# Editing a minibinder against ribosomal protein bS6

The target is small ribosomal subunit protein bS6 from unclassified Candidatus Dependentiae.

Target sequence: MLRYEVLILANPNIGSDDELKLQEYFKSLVSGAKGEFISFDKWGKYYLSFPVKKQEYGVYFLIRFTLPHDVVVGTLKDIESFFKIKFNDVVMRYVTRRLKEGVSLEYQKPDPIGTVRTPSFDDSRAADSDDDLEMEN

Starting minibinder sequence: GEERRRKLLKILREIIDLAIKDPKFSEEVKEDLREVMSENGDADFIFIYLLHLFTSNNASFEQEPDFQKIFKEFEILLSQ

In silico complex, binder last:
């Protein structure tokens, strides 16, 4: 069994129906390949310093699973086809990575760009968070 | 704009070049790093992917002077 993760940057307008289809796609794909589904983690909406497909925000998902060695190439190709053909309007960017044997699955989702480098700076500019609350309507 | 984007992508390439030389990363990870830059031109995506890799590998990268310097340069340019 080989371990994989897929990081997806999705359109910020992704609705719960598309999110469910995405999760169910991976569960069905992995089960059908006799692999093990590990997790489907939504990191949430992130501001993009540079728009992607004209979107100023994107939603990141991290998916982790295992695949038997003999089906890896075909399964990853199926994922690529699904993203580029059936979910092209939803998936803006993605990367697939093999997880080295013995690497921990523990992780922290990255903070949005600017919050890690500027937490004290954001604290001193907390007035801007009022504007953020208004924009989240 | 385009000039700022070009500078950010250049800095990300320097970060990747440092990571490729680091024995903490497997050849599989290094190959993925090379592909992300060539297949994707999006600074935000590449950067969050790098942050994920660093945090996932118990990275002492925040203690590495060369990485700290480059990350600070990236952050300053990004906030413009």
């Amino acid at each position: 069994m080989l371990r994989y993760e897929v990081l997806i940057l999705a359109n910020p307008n992704i609705g719960s129906d598309d999110e469910l289809k995405l999760q169910e796609y991976f569960k069905s794909l992995v089960s059908g390949a006799k692999g093990e589904f590990i997790s489907f983690d939504k990191w949430g909406k992130y501001y993009l310093s540079f728009p992607v497909k004209k979107q100023e925000y994107g939603v990141y998902f991290l998916i982790r699973f295992t695949l038997p060695h003999d089906v890896v190439v075909g399964t990853l190709k199926d994922i690529e086809s699904f993203f580029k053909i059936k979910f092209n309007d939803v998936v803006m960017r993605y990367v697939t990575r093999r997880l080295k044997e013995g690497v921990s699955l523990e992780y922290q989702k990255p903070d949005p760009i600017g919050t890690v480098r500027t937490p004290s700076f954001d604290d001193s500019r907390a007035a801007d968070s009022d504007d953020d609350l208004e924009m989240e309507n | 704009g385009e000039e700022r984007r070009r500078k950010l992508l250049k800095i990300l390439r320097e970060i990747i070049d440092l990571a490729i030389k680091d024995p903490k990363f497997s050849e599989e990870v290094k190959e993925d790093l090379r592909e992300v830059m060539s297949e994707n031109g999006d600074a935000d995506f590449i950067f969050i992917y790098l942050l994920h890799l660093f945090t996932s590998n118990n990275a002492s990268f925040e203690q590495e002077p060369d990485f700290q310097k480059i990350f600070k340069e990236f952050e300053i340019l990004l906030s413009q």

All structures and binding effects below are computed predictions, and none is an experimental finding.

## 1. S26→W, D32→W, I48→M

This mutant's affinity is estimated to be far lower than that of the template, the best design so far, which for now is the starting sequence.

No reliable pose emerges. In the template, I48 on helix 3 sits against the target's Y46, Y60 and P110, while S26 and D32 only graze the target. Flexible methionine may fill that site less well, or the bulky tryptophans may crowd the rim.

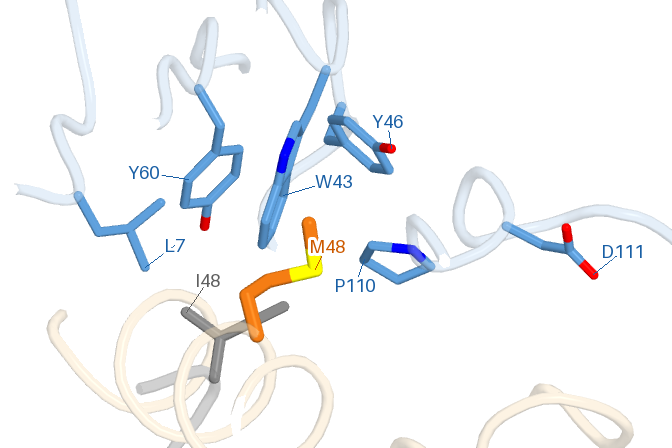
Binder edit I48→M near the target's Y46, Y60 and P110, with the old side chain gray, the new one orange and target residues blue. Throughout, dashed lines are the polar contacts of just the one model drawn; the text counts only contacts that most of the models share.

## 2. R4→V, D42→M, T55→N, E75→Y

Together these edits seem to hurt predicted binding severely, leaving the binder's placement uncertain.

The template's D42, in the loop before helix 3, forms a salt bridge with the target's R93, which neutral methionine cannot do. Valine also shortens the binder's R4, which lies against the target's F50. Both are plausible costs, whereas binder T55 and E75 have little contact to lose.

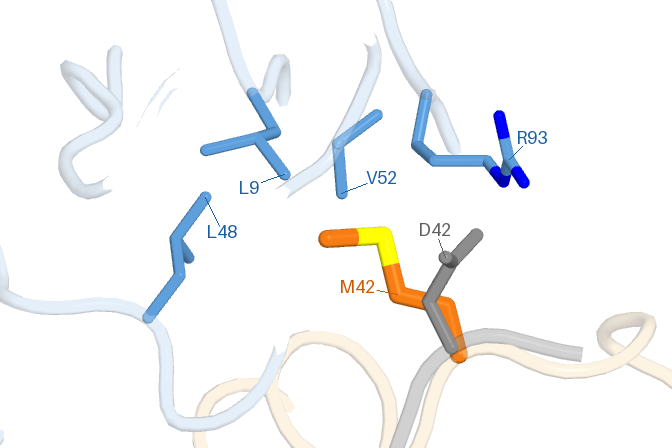
Binder edit D42→M beside the target's V52 and R93.

## 3. R5→K, E28→V, Y49→W, L78→M

The modelled interface is likely worse than the template's, and no dependable pose is found.

All the replaced residues touch the target: binder R5 meets F50, E28 pairs with R98, and L78 meets S49 and I113. The binder's Y49 lies on the target's strand residues L7, V95 and R97, where tryptophan may be too broad, though the mutant cannot single out a cause.

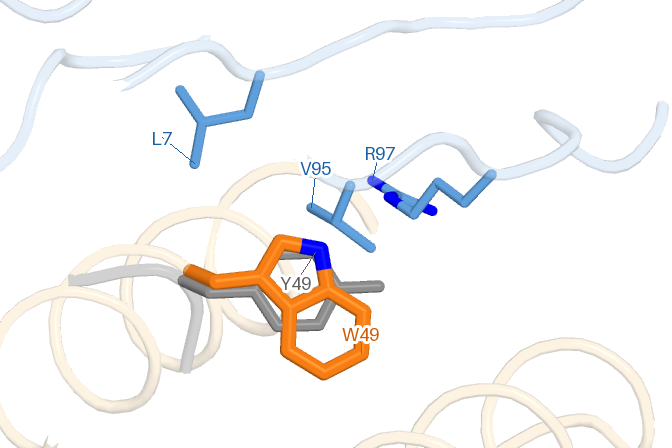
Binder edit Y49→W with the target's L7, V95 and R97.

## 4. H52→M

Incorporating this edit is predicted to reduce affinity sharply.

The template's H52, on helix 3, hydrogen-bonds to the target's E5 and rests against its W43 and Y107. With methionine, the complex has no trustworthy pose. Since the edit stands alone, it suggests that the site needs a ring, a hydrogen-bond donor or both.

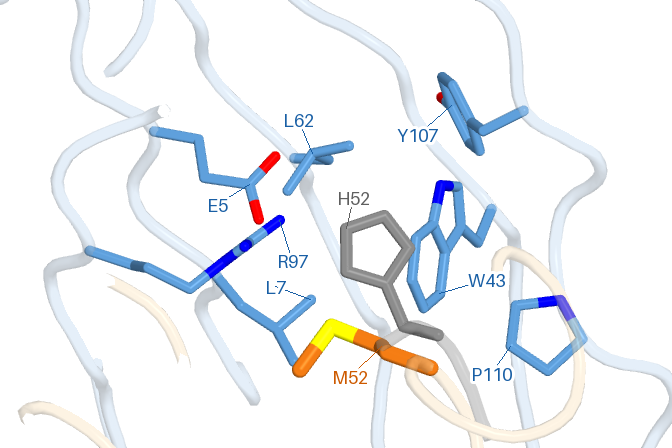
Binder edit H52→M, overlaid on the template's pose, near the target's E5, W43 and Y107.

## 5. I48→S, L51→K, S56→T

Modelled with the target, this mutant is seemingly a much weaker binder, with no settled position.

The template's I48 and L51 both cover the target's P110. Serine takes away nonpolar bulk and lysine brings a charge, so the pair probably spoils a hydrophobic patch. The binder's S56 only brushes the target, making its edit a less likely cause.

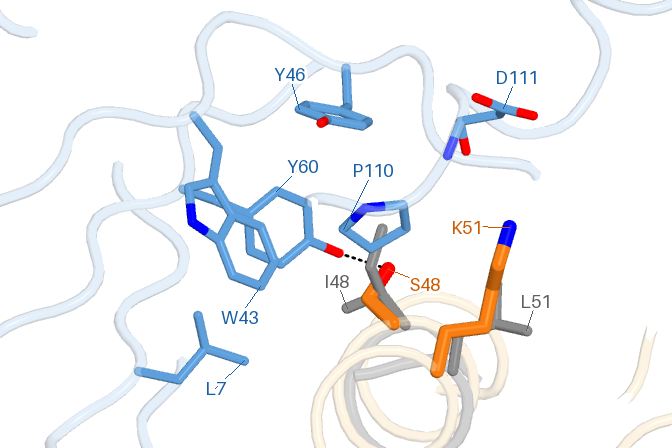
Binder edits I48→S and L51→K near the target's Y46, Y60 and P110.

## 6. E28→Y, A43→V, S79→Q

When these edits are modelled, the complex is stabilized, and the mutant becomes the template.

On binder helix 2, Y28 gives up glutamate's salt bridge with the target's R98 and leans on its K100 instead. On helix 3, V43 presses against the target's F50, which alanine hardly reaches. Binder Q79 just touches the target's G114. Added nonpolar contact may outweigh the lost charge pair, but no edit can be credited alone.

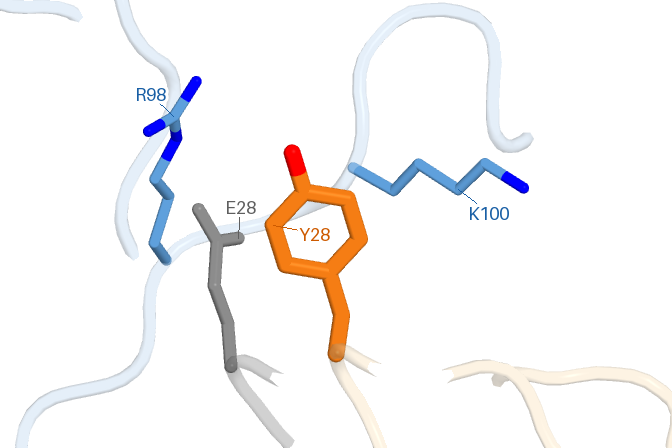
Binder edit E28→Y beside the target's R98 and K100.

## 7. V43→L

The mutant's affinity is estimated to be far below the template's.

The binder's V43 fits against the target's F50, yet leucine, just one carbon larger, yields no reliable pose. Leucine branches farther from the backbone, so the space beside that ring is probably too tight for it.

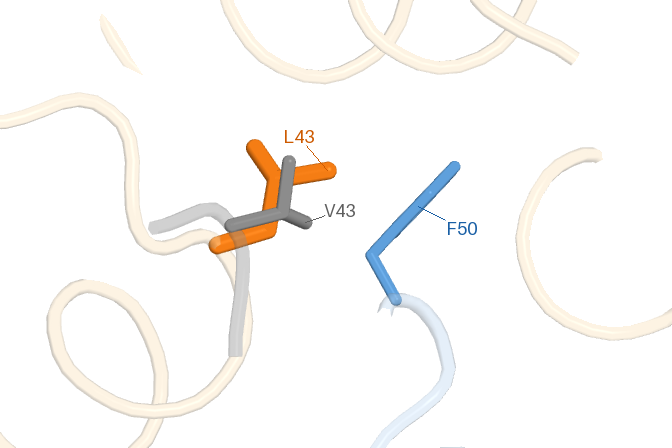
Binder edit V43→L, overlaid on the template's pose, next to the target's F50.

## 8. R5→E, L8→Y, Y28→N

These edits seem to hurt binding in the model.

The binder's E5 and Y8, on helix 1, still meet the target's F50, and its N28 still meets the target's K100, but the pose shifts. With the same partners retained, the contacts do not explain the decline.

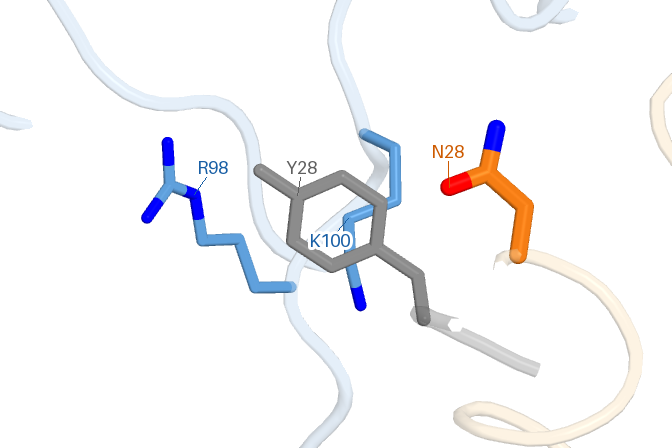
Binder edit Y28→N beside the target's R98 and K100.

## 9. R5→H, D32→F, I48→V

The predicted interface is likely much worse than the template's, and the pose is unresolved.

In this template, D32 forms a salt bridge with the target's R97, which phenylalanine cannot keep. Valine shortens the binder's I48 amid the target's W43, Y46, Y60 and P110, and histidine replaces binder R5 beside the target's F50. Methionine, serine and valine at position 48 have each accompanied large losses, which hints at a close fit for isoleucine, although other edits are always present.

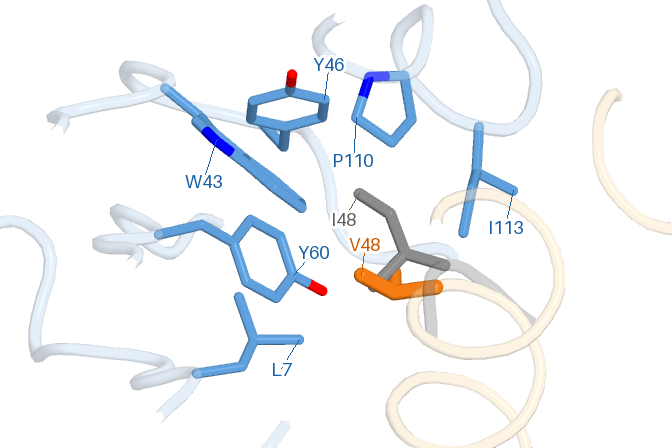
Binder edit I48→V, overlaid on the template's pose, among the target's W43, Y46, Y60 and P110.

## 10. R4→K

Incorporating this edit is expected to boost affinity, and it is carried into the template.

Like arginine, the binder's K4 lays a long, positively tipped side chain against the target's F50. Elsewhere, binder F74 on helix 4 gains contact with the target's I113. The slimmer lysine may let the helices settle more closely, though the local contact shows no clear reason.

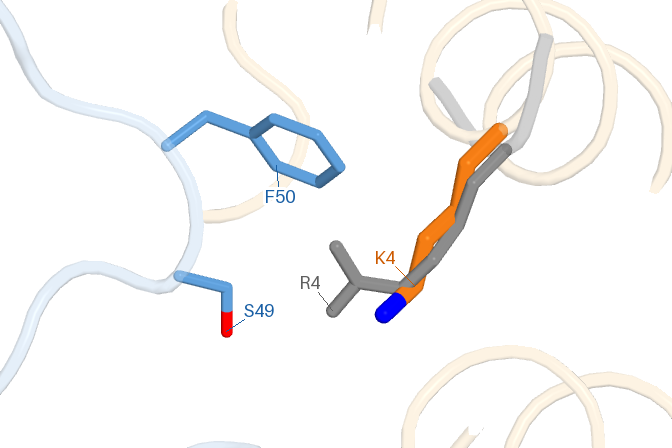
Binder edit R4→K near the target's S49 and F50.

## 11. L50→A

In the modelled complex, this mutant is seemingly a weaker binder.

Neither side chain at this helix 3 position touches the target consistently. The binder's Y49 gains a hydrogen bond to the target's E5, while its D42 loses contact with the target's V52. Leucine may support the binder's own fold, so trimming it could disturb the interface indirectly.

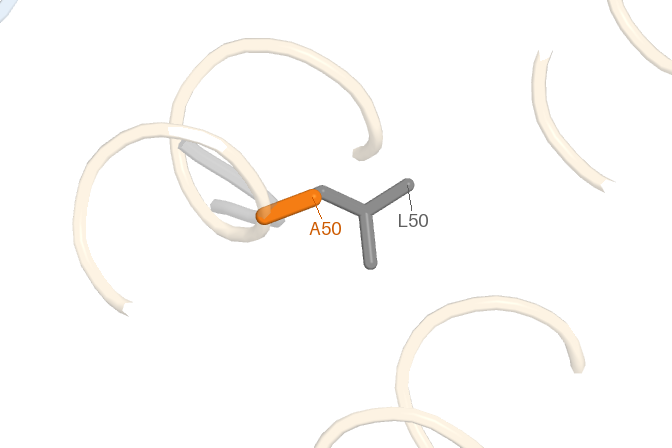
Binder edit L50→A, with no target residue near enough to draw.

## 12. D44→N, F45→L, L51→H, T55→I

When these edits are modelled, the complex is destabilized.

The binder's N44 keeps the hydrogen bonds to the backbone of the target's S49 and F50 but loses its other contact with S49. Binder L45, smaller than phenylalanine, no longer reaches the target's L9 and Y60. The pose shifts, and the binder's K4 leaves the target's F50.

There are gains too: binder H51 reaches the target's D111 and I113, binder I55 meets its Q108 and P110, and binder E35 pairs with its K100. These peripheral additions apparently cannot repay the losses nearer the center.

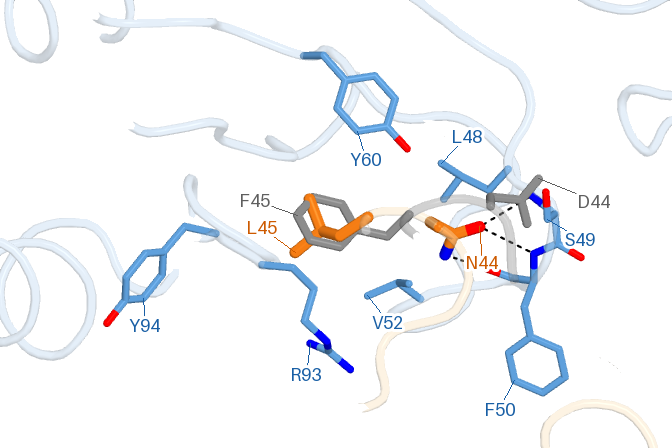
Binder edits F45→L and D44→N near the target's S49, F50, Y60 and R93.

## 13. G41→K, F47→Y, L51→I, H52→Y

This mutant's affinity is estimated to be higher than the template's, so it becomes the new template.

The binder's Y52 keeps histidine's contacts with the target's E5, W43 and Y107, and adds a hydrogen bond to its R64 and contact with its L62. Tyrosine's hydroxyl can both donate and accept, which suits neighboring acidic and basic residues.

Binder Y47 and I51 keep their target partners, I113 and P110 respectively, and binder K41 makes no lasting contact. The binder's D44 trades a hydrogen bond to the target's S49 for contact with its I113. Y52 is the most visible change, but it is not tested alone.

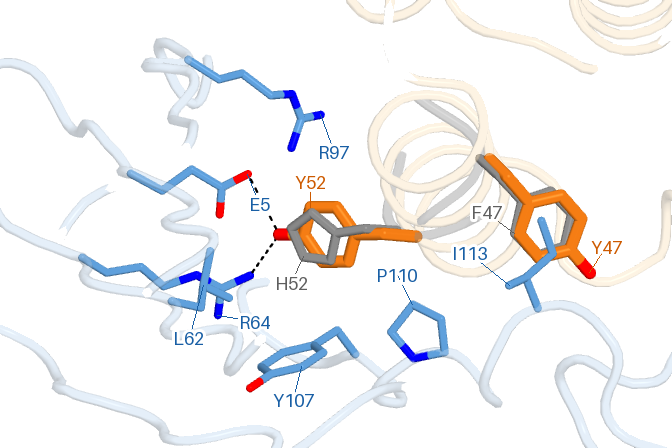
Binder edits H52→Y and F47→Y with the target's E5, L62, R64, Y107 and I113.

## 14. Y28→Q, F45→D, Y52→W, F71→M

These edits seem to hurt predicted binding badly, and no convincing pose remains.

The template's F45 nests among the target's L7, L9, Y60, R93, Y94 and V95, where aspartate would put a charge into largely nonpolar surroundings. Tryptophan at binder position 52 is bulkier and lacks tyrosine's hydroxyl. Either could account for the loss, as might the removal of binder Y28 from the target's K100 or a change in fold from F71→M.

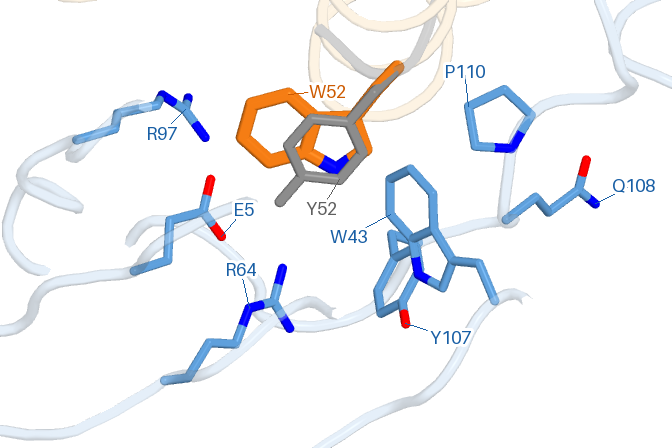
Binder edit Y52→W, overlaid on the template's pose, near the target's E5, W43, R64 and Y107.

## 15. T55→Q

The modelled interface is likely about as good as the template's, and the edit is not kept.

The binder's T55 skims the target's Q108. Glutamine extends toward the target's K109 and P110 but touches them just as lightly, and binder D42 gains some contact with the target's R93. Such glancing contacts probably bury too little surface to matter.

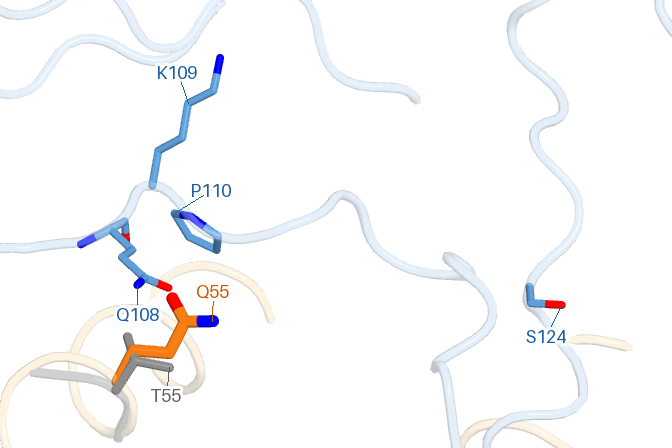
Binder edit T55→Q near the target's Q108, K109 and P110.

## 16. I51→T, A59→E, F74→W, E75→L

Incorporating these edits is predicted to reduce affinity greatly.

The binder's T51 and W74 still meet the target's P110 and I113 respectively, binder L75 gains the target's V116, and binder E59 stays clear. The contacts do not explain so large a drop, although polar threonine may cover the proline poorly or tryptophan may strain helix 4.

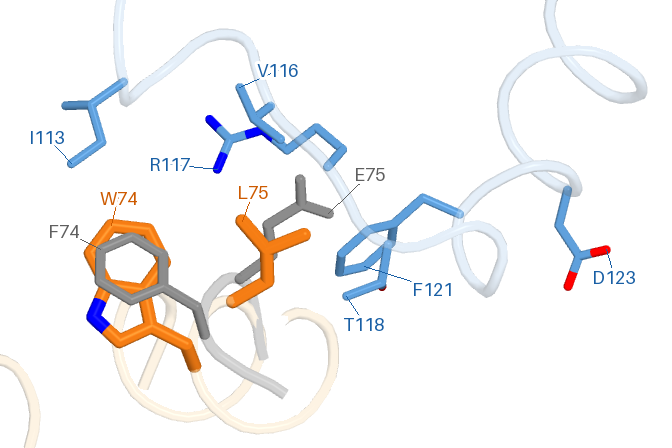
Binder edits E75→L and F74→W near the target's I113 and V116.

## 17. E75→K

Modelled with the target, this mutant is seemingly a weaker binder.

The template's E75, on helix 4, has no persistent target contact. Lysine hydrogen-bonds to the backbone of the target's T115, and binder E62 gains contact with the target's R117. These additions do not account for the decline, and they show that a new hydrogen bond need not improve a prediction.

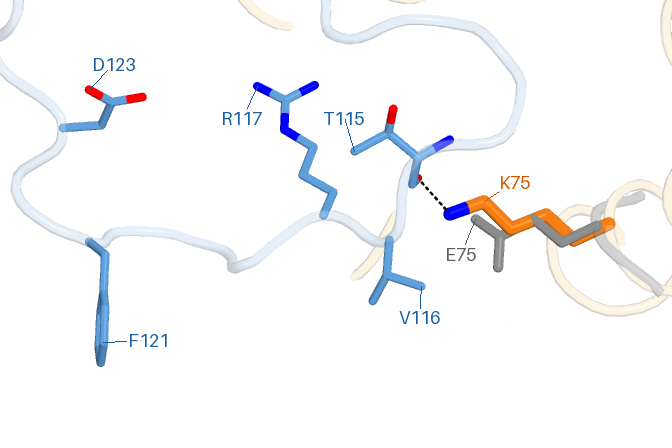
Binder edit E75→K near the target's T115, V116 and R117.

## 18. E39→M

When this edit is modelled, the complex is essentially unaffected, and the template stays.

On helix 2, the binder's M39 reaches the target's V95, which glutamate does not hold. Binder E31 also gains a salt bridge with the target's K100, and binder D42 gains contact with its R93. These additions may be too exposed to contribute much.

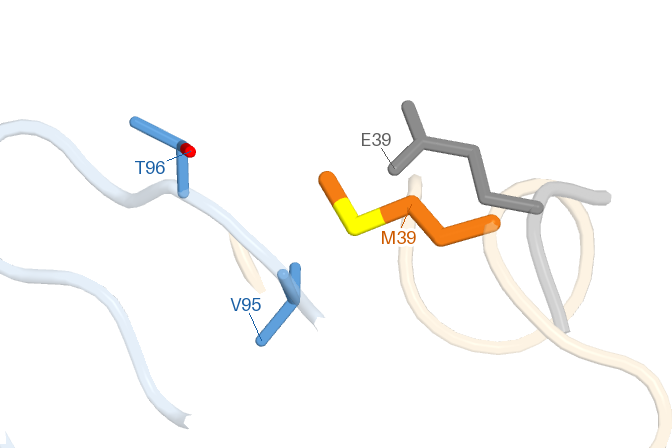
Binder edit E39→M beside the target's V95 and T96.

## The resulting design

The best design is mutant 13, which carries R4→K, E28→Y, G41→K, A43→V, F47→Y, L51→I, H52→Y and S79→Q. It is predicted to bind far better than the starting design, with a confidently modelled interface.

Final sequence: GEEKRRKLLKILREIIDLAIKDPKFSEYVKEDLREVMSENKDVDFIYIYLIYLFTSNNASFEQEPDFQKIFKEFEILLQQ

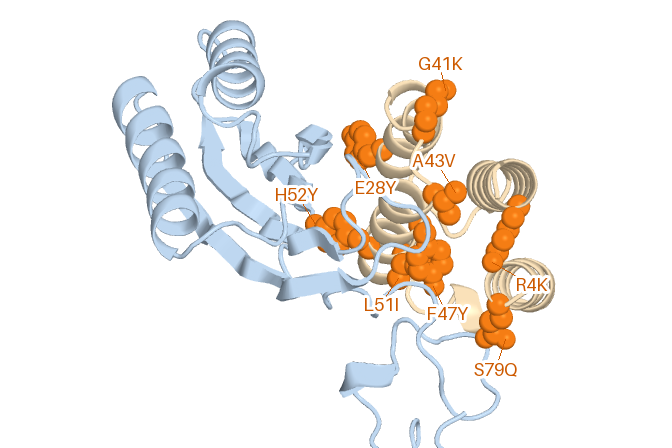
The final complex, with the target pale blue, the binder pale orange and side chains that differ from the start as orange spheres.

## What this target wants from a binder

The predictions favor an interface carried by binder helix 3. They point to a large aromatic at position 45 against the target's strands, isoleucine at 48 among its aromatics, and tyrosine at 49 over its L7 and V95. Position 52 appears to need a ring that can hydrogen-bond, with tyrosine reaching both E5 and R64 of the target. Nonpolar residues at 51 and 74 cover the target's P110 and I113.

Around the target's F50, the favored binder residues are a compact valine at 43, lysine at 4 and an aspartate at 44 that bonds to the loop's backbone. Aspartates at 32 and 42 pair with the target's R97 and R93. Many of these preferences come from combined edits and remain tentative.

Single edits give the clearest predicted warnings: avoid leucine at binder position 43, methionine at 52, alanine at 50 and lysine at 75. Extra contacts from positions 39 and 55 bring no computed benefit, so the predictions favor a precise central fit over a wider rim.